# Substitutions in a nanobody against RsfS

A helical phenylalanine stood out on this face of bacterial ribosomal silencing factor RsfS, lying against residues from CDR1 and CDR2 of the starting nanobody. Nearby, CDR3 reached across the target's strands.

Target sequence: MTEDVARGDHTLAVSRMLAQRAAELLLEKKCEDVKILDVHGLTSATSFFVIATADSERKAEAAYEHVVEELKHEDERPLHVEGGESLHWVLIDYFDVVVHVFMPDERRFYDLESLWADAPVTEVEPPPDA

Starting nanobody: EVKLVESGGGLVQPGGSLRLSCAASGFPYIIELMGWYRQTPGKQRDLVADISQTGNTRYGDSVKGRFTISRDNTKNTVYLQMNSLKPEDTAVYYCAAVQMMEFSKQYWGQGTQVTVSS

This is the structural model for those sequences.
């Protein structure tokens, strides 16, 4: 029996904070339409998806590198990063949080929000007073 | 253990129809993209059609209106209905799948020959 079974709420709260932090970092790099999908209980693959749009390869690269670098300073390192060469769909796997940075056409095509339509959604706002 | 198994190729007259199938097995995660490419000797593989997990489709310009891609997610199977076939559709047709959580690897079947000839 592992300690991870003791309290799902405790583990979920930490994962939610990580998802929120990743979303904020994406907004710092001007990603658009940033959302957190709470998929715990809907899949065993992860607890949260963080989904954002970058309207160019340059923005996608800047955004995903910013997330990885800043979270590294906070002792969070991804298990895996996918799509960093093409930059049309970048996935950053933090185990309990998976970050998706899409270019617009890819976001519409893959449509993860419809795939996970039953997930509670948080729309993440830019900070007030830029 | 990851396998893509194609079927349904063959010889058909111009104006005829064929239905290709590709069954995927051994994939540990959702397969975000399944589709069909085709290749003639000496040329690169060209996209024929692909379909996302949620049913969004893309078609090559030369097949729009004649080919229809569909997907059964409960069987992890993709289908290509090919109508109004032309000699120019003659090629080896390859099933393809993309699973983002497995390092964005694109998986290929072994190919099935489609020949359109009078």
């Amino acid at each position: 029996m592992t300690e991870d079974v003791a309290r799902g709420d405790h583990t979920l709260a930490v994962s939610r904070m990580l998802a929120q932090r990743a979303a904020e970092l994406l907004l710092e790099k001007k990603c658009e339409d940033v959302k957190i999908l709470d998929v715990h209980g809907l899949t065993s693959a992860t607890s949260f998806f963080v989904i954002a749009t970058a309207d160019s390869e340059r923005k996608a690269e800047a955004a995903y590198e910013h997330v990885v670098e800043e979270l590294k300073h906070e002792d969070e390192r991804p298990l895996h990063v996918e799509g960093g060469e093409s930059l049309h769909w970048v996935l950053i796997d933090y185990f309990d949080v998976v970050v998706h940075v899409f270019m617009p056409d890819e976001r519409r095509f893959y449509d993860l929000e419809s795939l996970w339509a039953d997930a509670p959604v948080t729309e993440v706002e830019p900070p007030p007073d830029a | 253990e990851v396998k893509l198994v194609e079927s349904g190729g063959g010889l058909v007259q111009p104006g005829g129809s064929l239905r290709l199938s590709c069954a995927a097995s051994g994939f540990p995660y959702i397969i975000e993209l399944m589709g069909w490419y085709r290749q003639t000797p000496g040329k690169q593989r060209d996209l024929v059609a692909d379909i996302s997990q949620t049913g969004n489709t893309r078609y090559g310009d030369s097949v729009k209106g004649r080919f229809t891609i569909s997907r059964d997610n409960t069987k992890n199977t993709v289908y290509l209905q090919m109508n109004s076939l032309k000699p120019e559709d003659t090629a080896v047709y390859y099933c393809a799948a993309v699973q983002m959580m497995e390092f964005s690897k694109q998986y290929w079947g072994q190919g099935t020959q489609v020949t359109v000839s009078s």

All the structures and outcomes here were computed from models of the interface, and none was measured. Numbering runs sequentially along each chain rather than by an antibody scheme, and every substitution was in the nanobody.

## 1. p.Thr54Val

With p.Thr54Val swapped in, the nanobody ended up a far stronger predicted binder than the starting design. In CDR2, Thr54 had rested against target Leu115, and valine kept that contact while adding Ser114. The two side chains are close in shape, so the gain probably came from offering the leucine a methyl in place of a hydroxyl. This candidate became the running best.

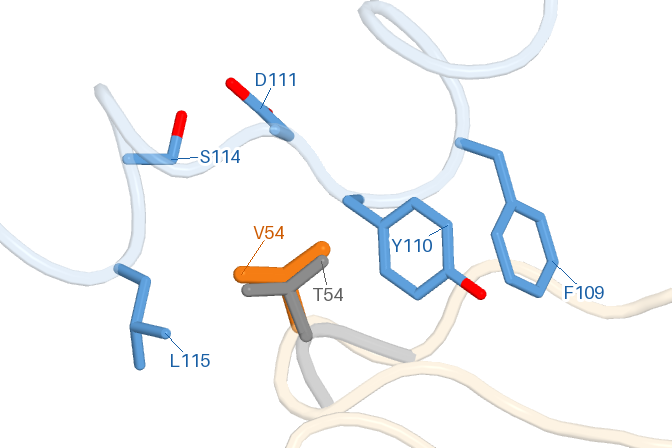
p.Thr54Val, with the old side chain in gray, the new one in orange, and target Phe109, Tyr110, Asp111, Ser114 and Leu115 in blue. Dashes in these pictures mark polar contacts in a single prediction; only those that persist from model to model count as bonds in the text.

## 2. p.Gln53Ala

Given p.Gln53Ala, the model expected improved binding. This CDR2 residue touched target Leu115 both before and after. A methyl apparently sufficed, and may have avoided the cost of holding a flexible, polar glutamine against a hydrophobic surface. Ala53 was carried forward with Val54.

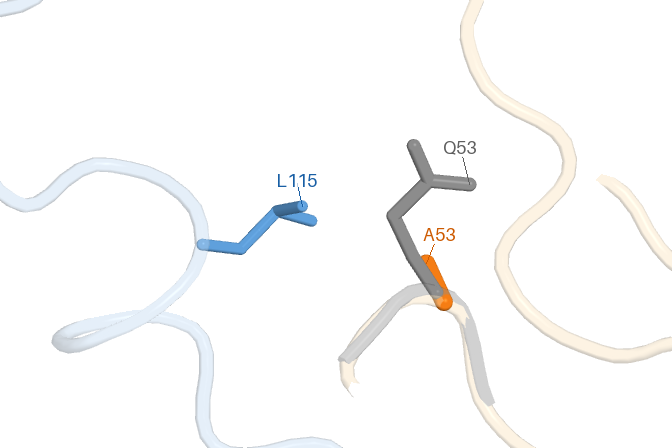
p.Gln53Ala beside target Leu115.

## 3. p.Ser52Leu

Against RsfS, p.Ser52Leu made for a far worse predicted binder. Ser52 in CDR2 had hydrogen-bonded to the backbone of target Phe109 while nestling against Phe109 and Tyr110. The leucine candidate could not be placed reliably, but loss of the hydroxyl and added bulk were the likely causes. Serine stayed.

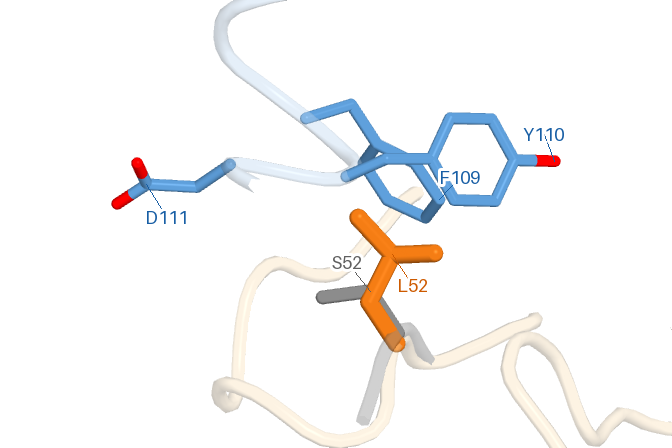
p.Ser52Leu laid onto the earlier design's pose, with target Phe109, Tyr110 and Asp111.

## 4. p.Glu32Ile

Swapping in p.Glu32Ile gave a stronger binder in the prediction. In the running best, Glu32 of CDR1 lay against target Tyr110, whereas isoleucine engaged both Trp89 and Tyr110. Nanobody Met101 also picked up target Leu91. The aromatic pair presumably preferred a compact hydrocarbon to a carboxylate, which is costly to take out of water. Ile32 joined the running best.

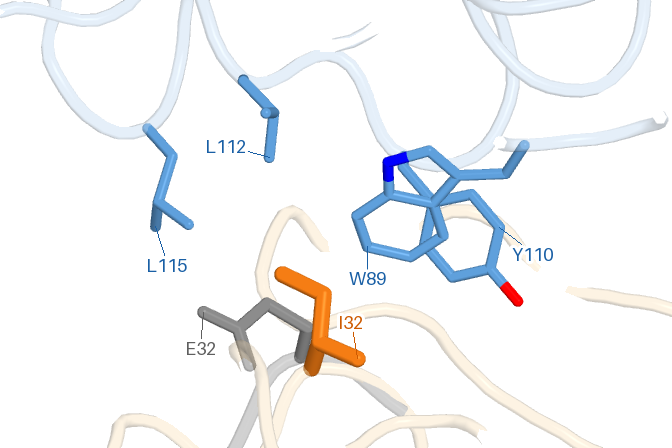
p.Glu32Ile among target Trp89, Tyr110, Leu112 and Leu115.

## 5. p.Glu102Ser

With p.Glu102Ser, expected binding was essentially unaltered. Glutamate and serine alike only grazed target Glu82 from CDR3. Removing an acid near another acid can relieve repulsion, but this encounter seemed too marginal to matter, and Glu102 was retained.

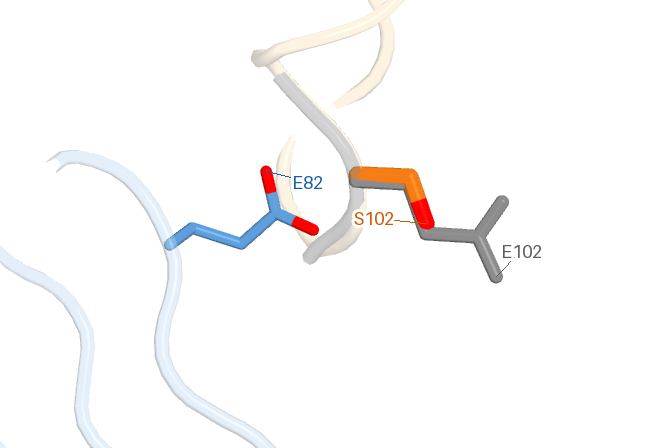
p.Glu102Ser near target Glu82.

## 6. p.Phe103Asn

The substitution p.Phe103Asn made for a roughly unchanged binder in the model. Phe103 in CDR3 had covered target Glu82, Gly83, Trp89 and Leu91. Asparagine kept Trp89 and Leu91 and hydrogen-bonded to the Trp89 backbone.

Elsewhere, nanobody Ile32 reached target Leu112 and nanobody Ser104 bonded to the target's Gly83 backbone, while nanobody Met101 lost target Leu91 and Asp93. These gains and losses may have cancelled. The running best kept phenylalanine.

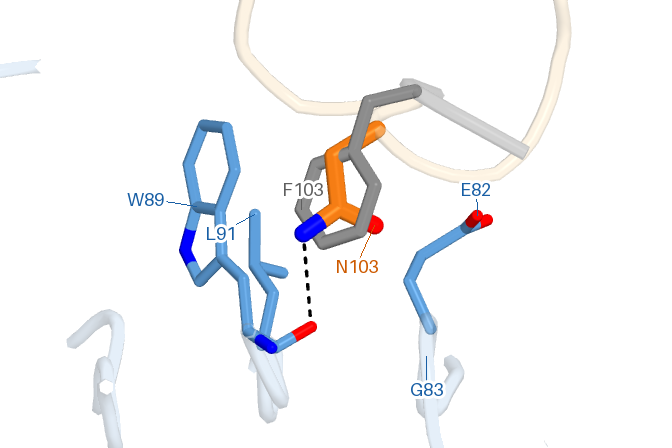
p.Phe103Asn with target Glu82, Gly83, Trp89 and Leu91.

## 7. p.Thr57Tyr

With p.Thr57Tyr in place, the candidate was predicted to bind much like the running best. This CDR2 position only brushed target Phe109, even with the larger ring. A contact between nanobody Tyr29 and target Ala45 disappeared at no evident cost. The substitution was not kept.

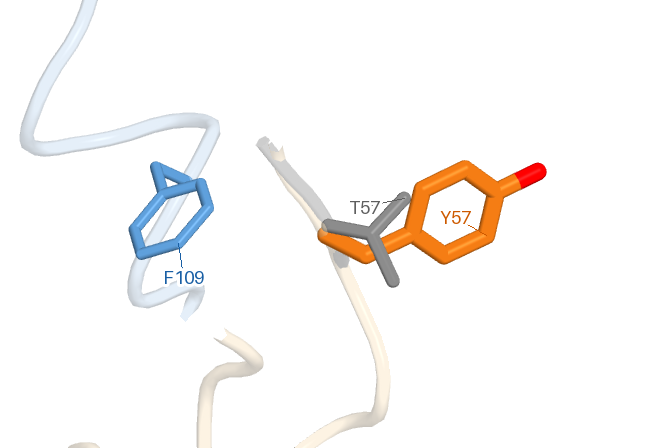
p.Thr57Tyr near target Phe109.

## 8. p.Ile30Leu

Given p.Ile30Leu, the model expected about the same binding. Ile30 in CDR1 had leaned on target Leu115 and Trp116. Leucine held only Trp116, and nanobody Ser52 lost its contact with target Tyr110. Either aliphatic isomer seemed adequate here, and Ile30 remained.

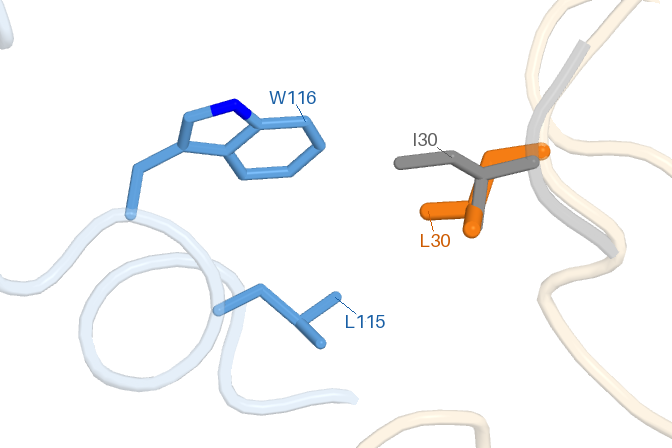
p.Ile30Leu beside target Leu115 and Trp116.

## 9. p.Ser104Arg

Against the target, p.Ser104Arg made for a much poorer predicted binder. Ser104 in CDR3 had hydrogen-bonded to target Glu82 through both backbone and side chain. Arginine kept the backbone bond, lay along Glu82 and Gly83, and formed a salt bridge with target Glu85. However, the hydroxyl bond was gone, and nanobody Met101 came away from target Leu91 and Asp93. The new ion pair apparently could not make up for a less well seated loop, and Ser104 stayed.

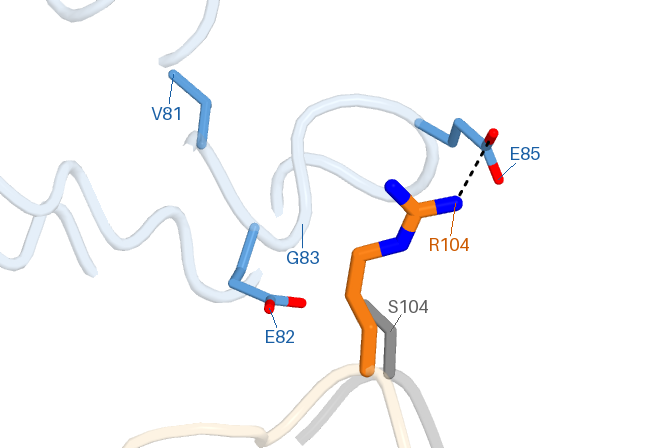
p.Ser104Arg with target Val81, Glu82, Gly83 and Glu85.

## 10. p.Met100Leu

Swapping in p.Met100Leu left predicted binding about level with the running best. Met100 in CDR3 had contacted target Phe49, Leu112 and Trp116, whereas leucine met Trp89 and Trp116. This broad hydrophobic patch seemed to accept more than one nonpolar arrangement. Methionine was retained.

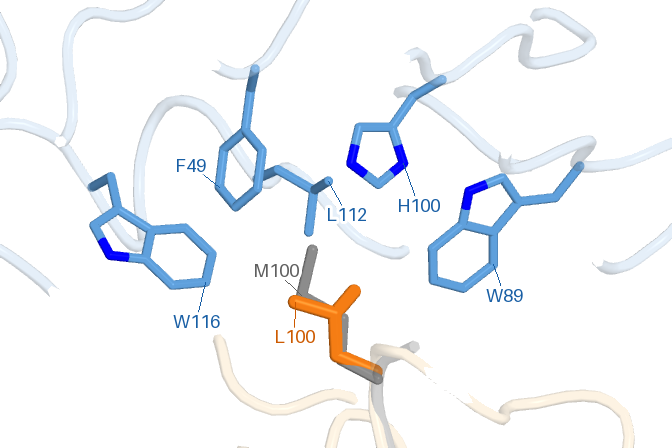
p.Met100Leu among target Phe49, Trp89, His100, Leu112 and Trp116.

## 11. p.Met101Val

Given p.Met101Val, the model expected greatly diminished binding. Met101 in CDR3 had stretched across Leu91, Asp93 and Val98 on the target's strands, with its backbone hydrogen-bonded to target His80. Valine lost all of these and touched target Ala45 instead. A short, β-branched side chain probably lacked the reach for this surface, and it was not carried forward.

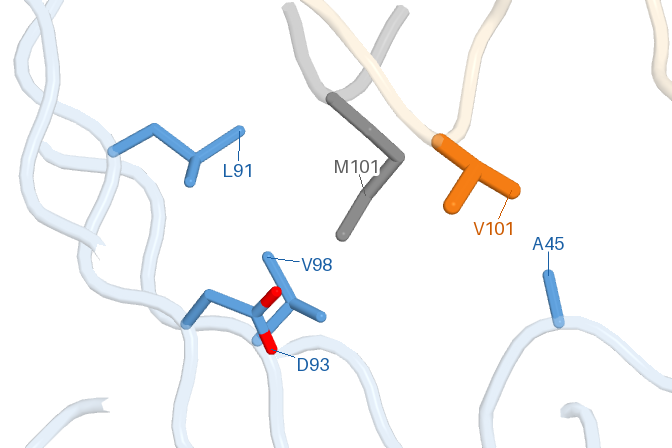
p.Met101Val with target Ala45, Leu91, Asp93 and Val98.

## 12. p.Ser52Arg

In the model, p.Ser52Arg made for a far worse binder. Arginine still lay against target Phe109 but gave up the bond to its backbone and the contact with Tyr110. Nanobody Asn56 also lost its bond to the target's Arg108 backbone and its packing against Phe109. As with leucine, a larger residue seemed to crowd the close approach of CDR2 to the helix. Ser52 was kept.

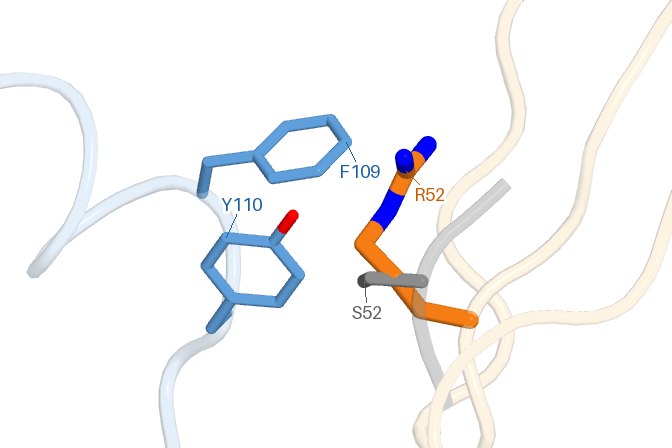
p.Ser52Arg beside target Phe109 and Tyr110.

## 13. p.Ser52Trp

With p.Ser52Trp swapped in, the nanobody ended up a far weaker predicted binder. No trustworthy arrangement of the complex emerged, so there were no new contacts to interpret. Although target Phe109 and Tyr110 might look like partners for an indole, the space that serine occupied was probably much too small. The running best stood.

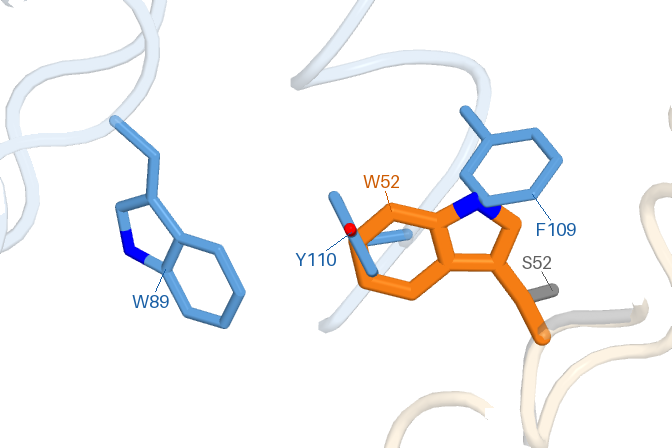
p.Ser52Trp laid onto the earlier design's pose, with target Trp89, Phe109 and Tyr110.

## 14. p.Ile32Trp

Given p.Ile32Trp, expected binding fell sharply. Tryptophan kept isoleucine's contacts with target Trp89 and Tyr110 and added His100 and Leu112. In CDR3, though, Met100 lost target Phe49, and Met101 lost both its backbone bond to target His80 and its contact with Leu91. The large ring plausibly gained its contacts by displacing the neighbouring loop. Ile32 stayed.

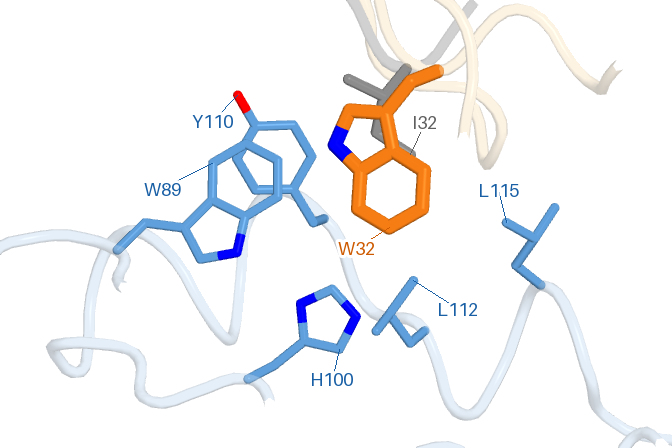
p.Ile32Trp among target Trp89, His100, Tyr110, Leu112 and Leu115.

## 15. p.Ser52Tyr

Against RsfS, p.Ser52Tyr made for a much worse computed binder. The model could not settle on a dependable placement for this candidate. Tyrosine carries a hydroxyl, but at the far end of a ring, where it was unlikely to reproduce serine's bond to the target's Phe109 backbone. Size again seemed the obstacle, and serine remained.

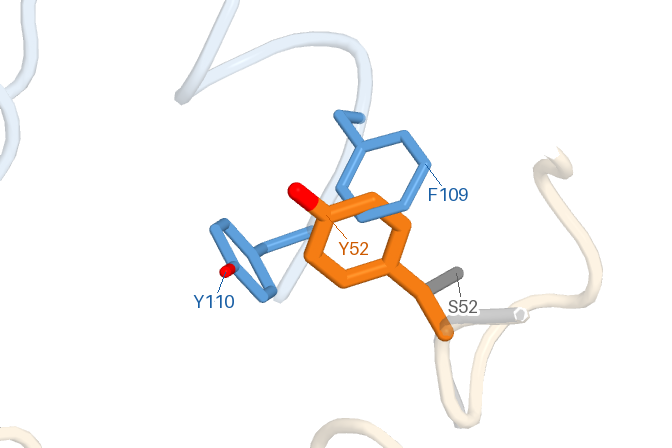
p.Ser52Tyr laid onto the earlier design's pose, with target Phe109 and Tyr110.

## 16. p.Met101Arg

Swapping in p.Met101Arg left a far weaker predicted binder. Arginine preserved the backbone bond to target His80, bonded to the Ala45 backbone and formed a salt bridge with Asp93, but it lost methionine's packing against Leu91 and Val98. Together with the valine result, this suggested that the position needed nonpolar character as well as length. Met101 was retained.

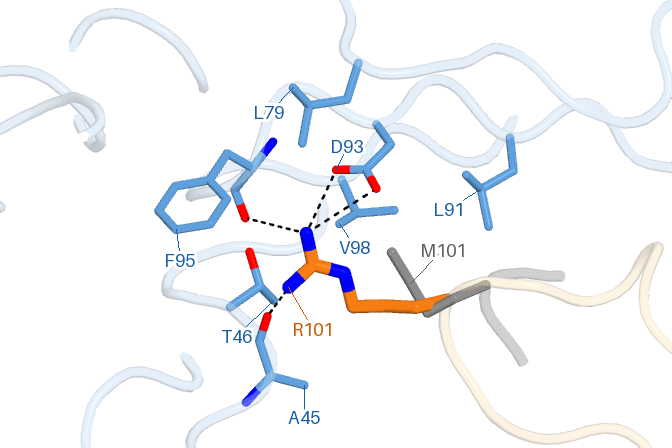
p.Met101Arg with target residues including Ala45, Leu91, Asp93 and Val98.

## 17. p.Ile32Arg

Given p.Ile32Arg, the model expected severely diminished binding. Arginine held on to target Trp89 but lost Tyr110. Glutamate, tryptophan and arginine had all fared worse than isoleucine, which pointed to a site suited to an uncharged side chain of moderate size. The substitution was dropped.

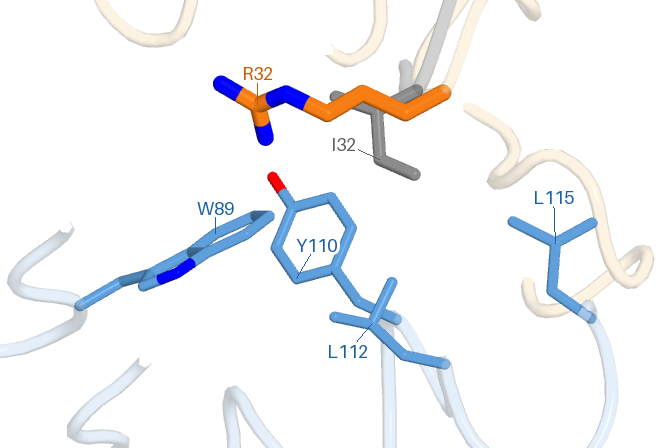
p.Ile32Arg among target Trp89, Tyr110, Leu112 and Leu115.

## The overall best design

The best design was candidate 4, carrying p.Glu32Ile, p.Gln53Ala and p.Thr54Val. It was predicted to bind far better than the starting nanobody, and its interface was modelled with confidence.

Final sequence: EVKLVESGGGLVQPGGSLRLSCAASGFPYIIILMGWYRQTPGKQRDLVADISAVGNTRYGDSVKGRFTISRDNTKNTVYLQMNSLKPEDTAVYYCAAVQMMEFSKQYWGQGTQVTVSS

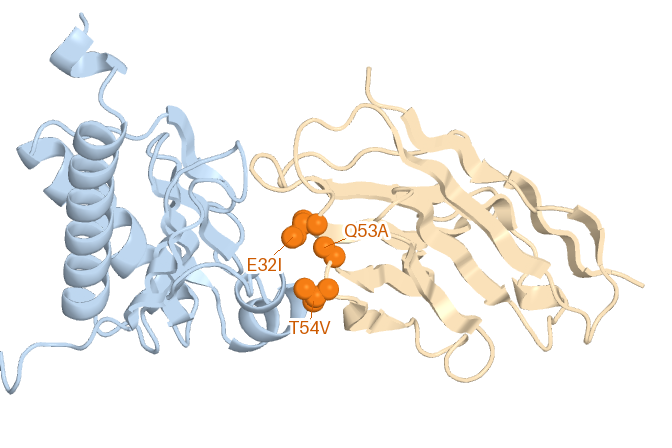
The whole final complex, with RsfS in pale blue, the nanobody in pale orange, and its substituted Ile32, Ala53 and Val54 side chains as orange spheres.

## What RsfS wants from a binder

Around target Phe109, the predictions favored a close-fitting CDR2, with Ser52 and Asn56 hydrogen-bonded to the target backbone. Position 52 appeared to need a small side chain, since every larger one tried did far worse. Beside target Leu115, they favored compact nonpolar residues, Ala53 and Val54. In CDR1, they preferred a medium aliphatic residue at position 32, against target Trp89 and Tyr110, and accepted isoleucine or leucine at position 30.

In CDR3, the predictions favored the long, nonpolar Met101 over target Leu91 and Val98, and the small, polar Ser104 at target Glu82. Nanobody positions 100, 102 and 103, like 57 in CDR2, tolerated the one alternative tried at each.

The changes to avoid were bulk at nanobody position 52, charge or a large ring at 32, a short or charged residue at 101, and arginine at 104. In these models, new salt bridges did not compensate for losing the packing of CDR3 against the target's strands.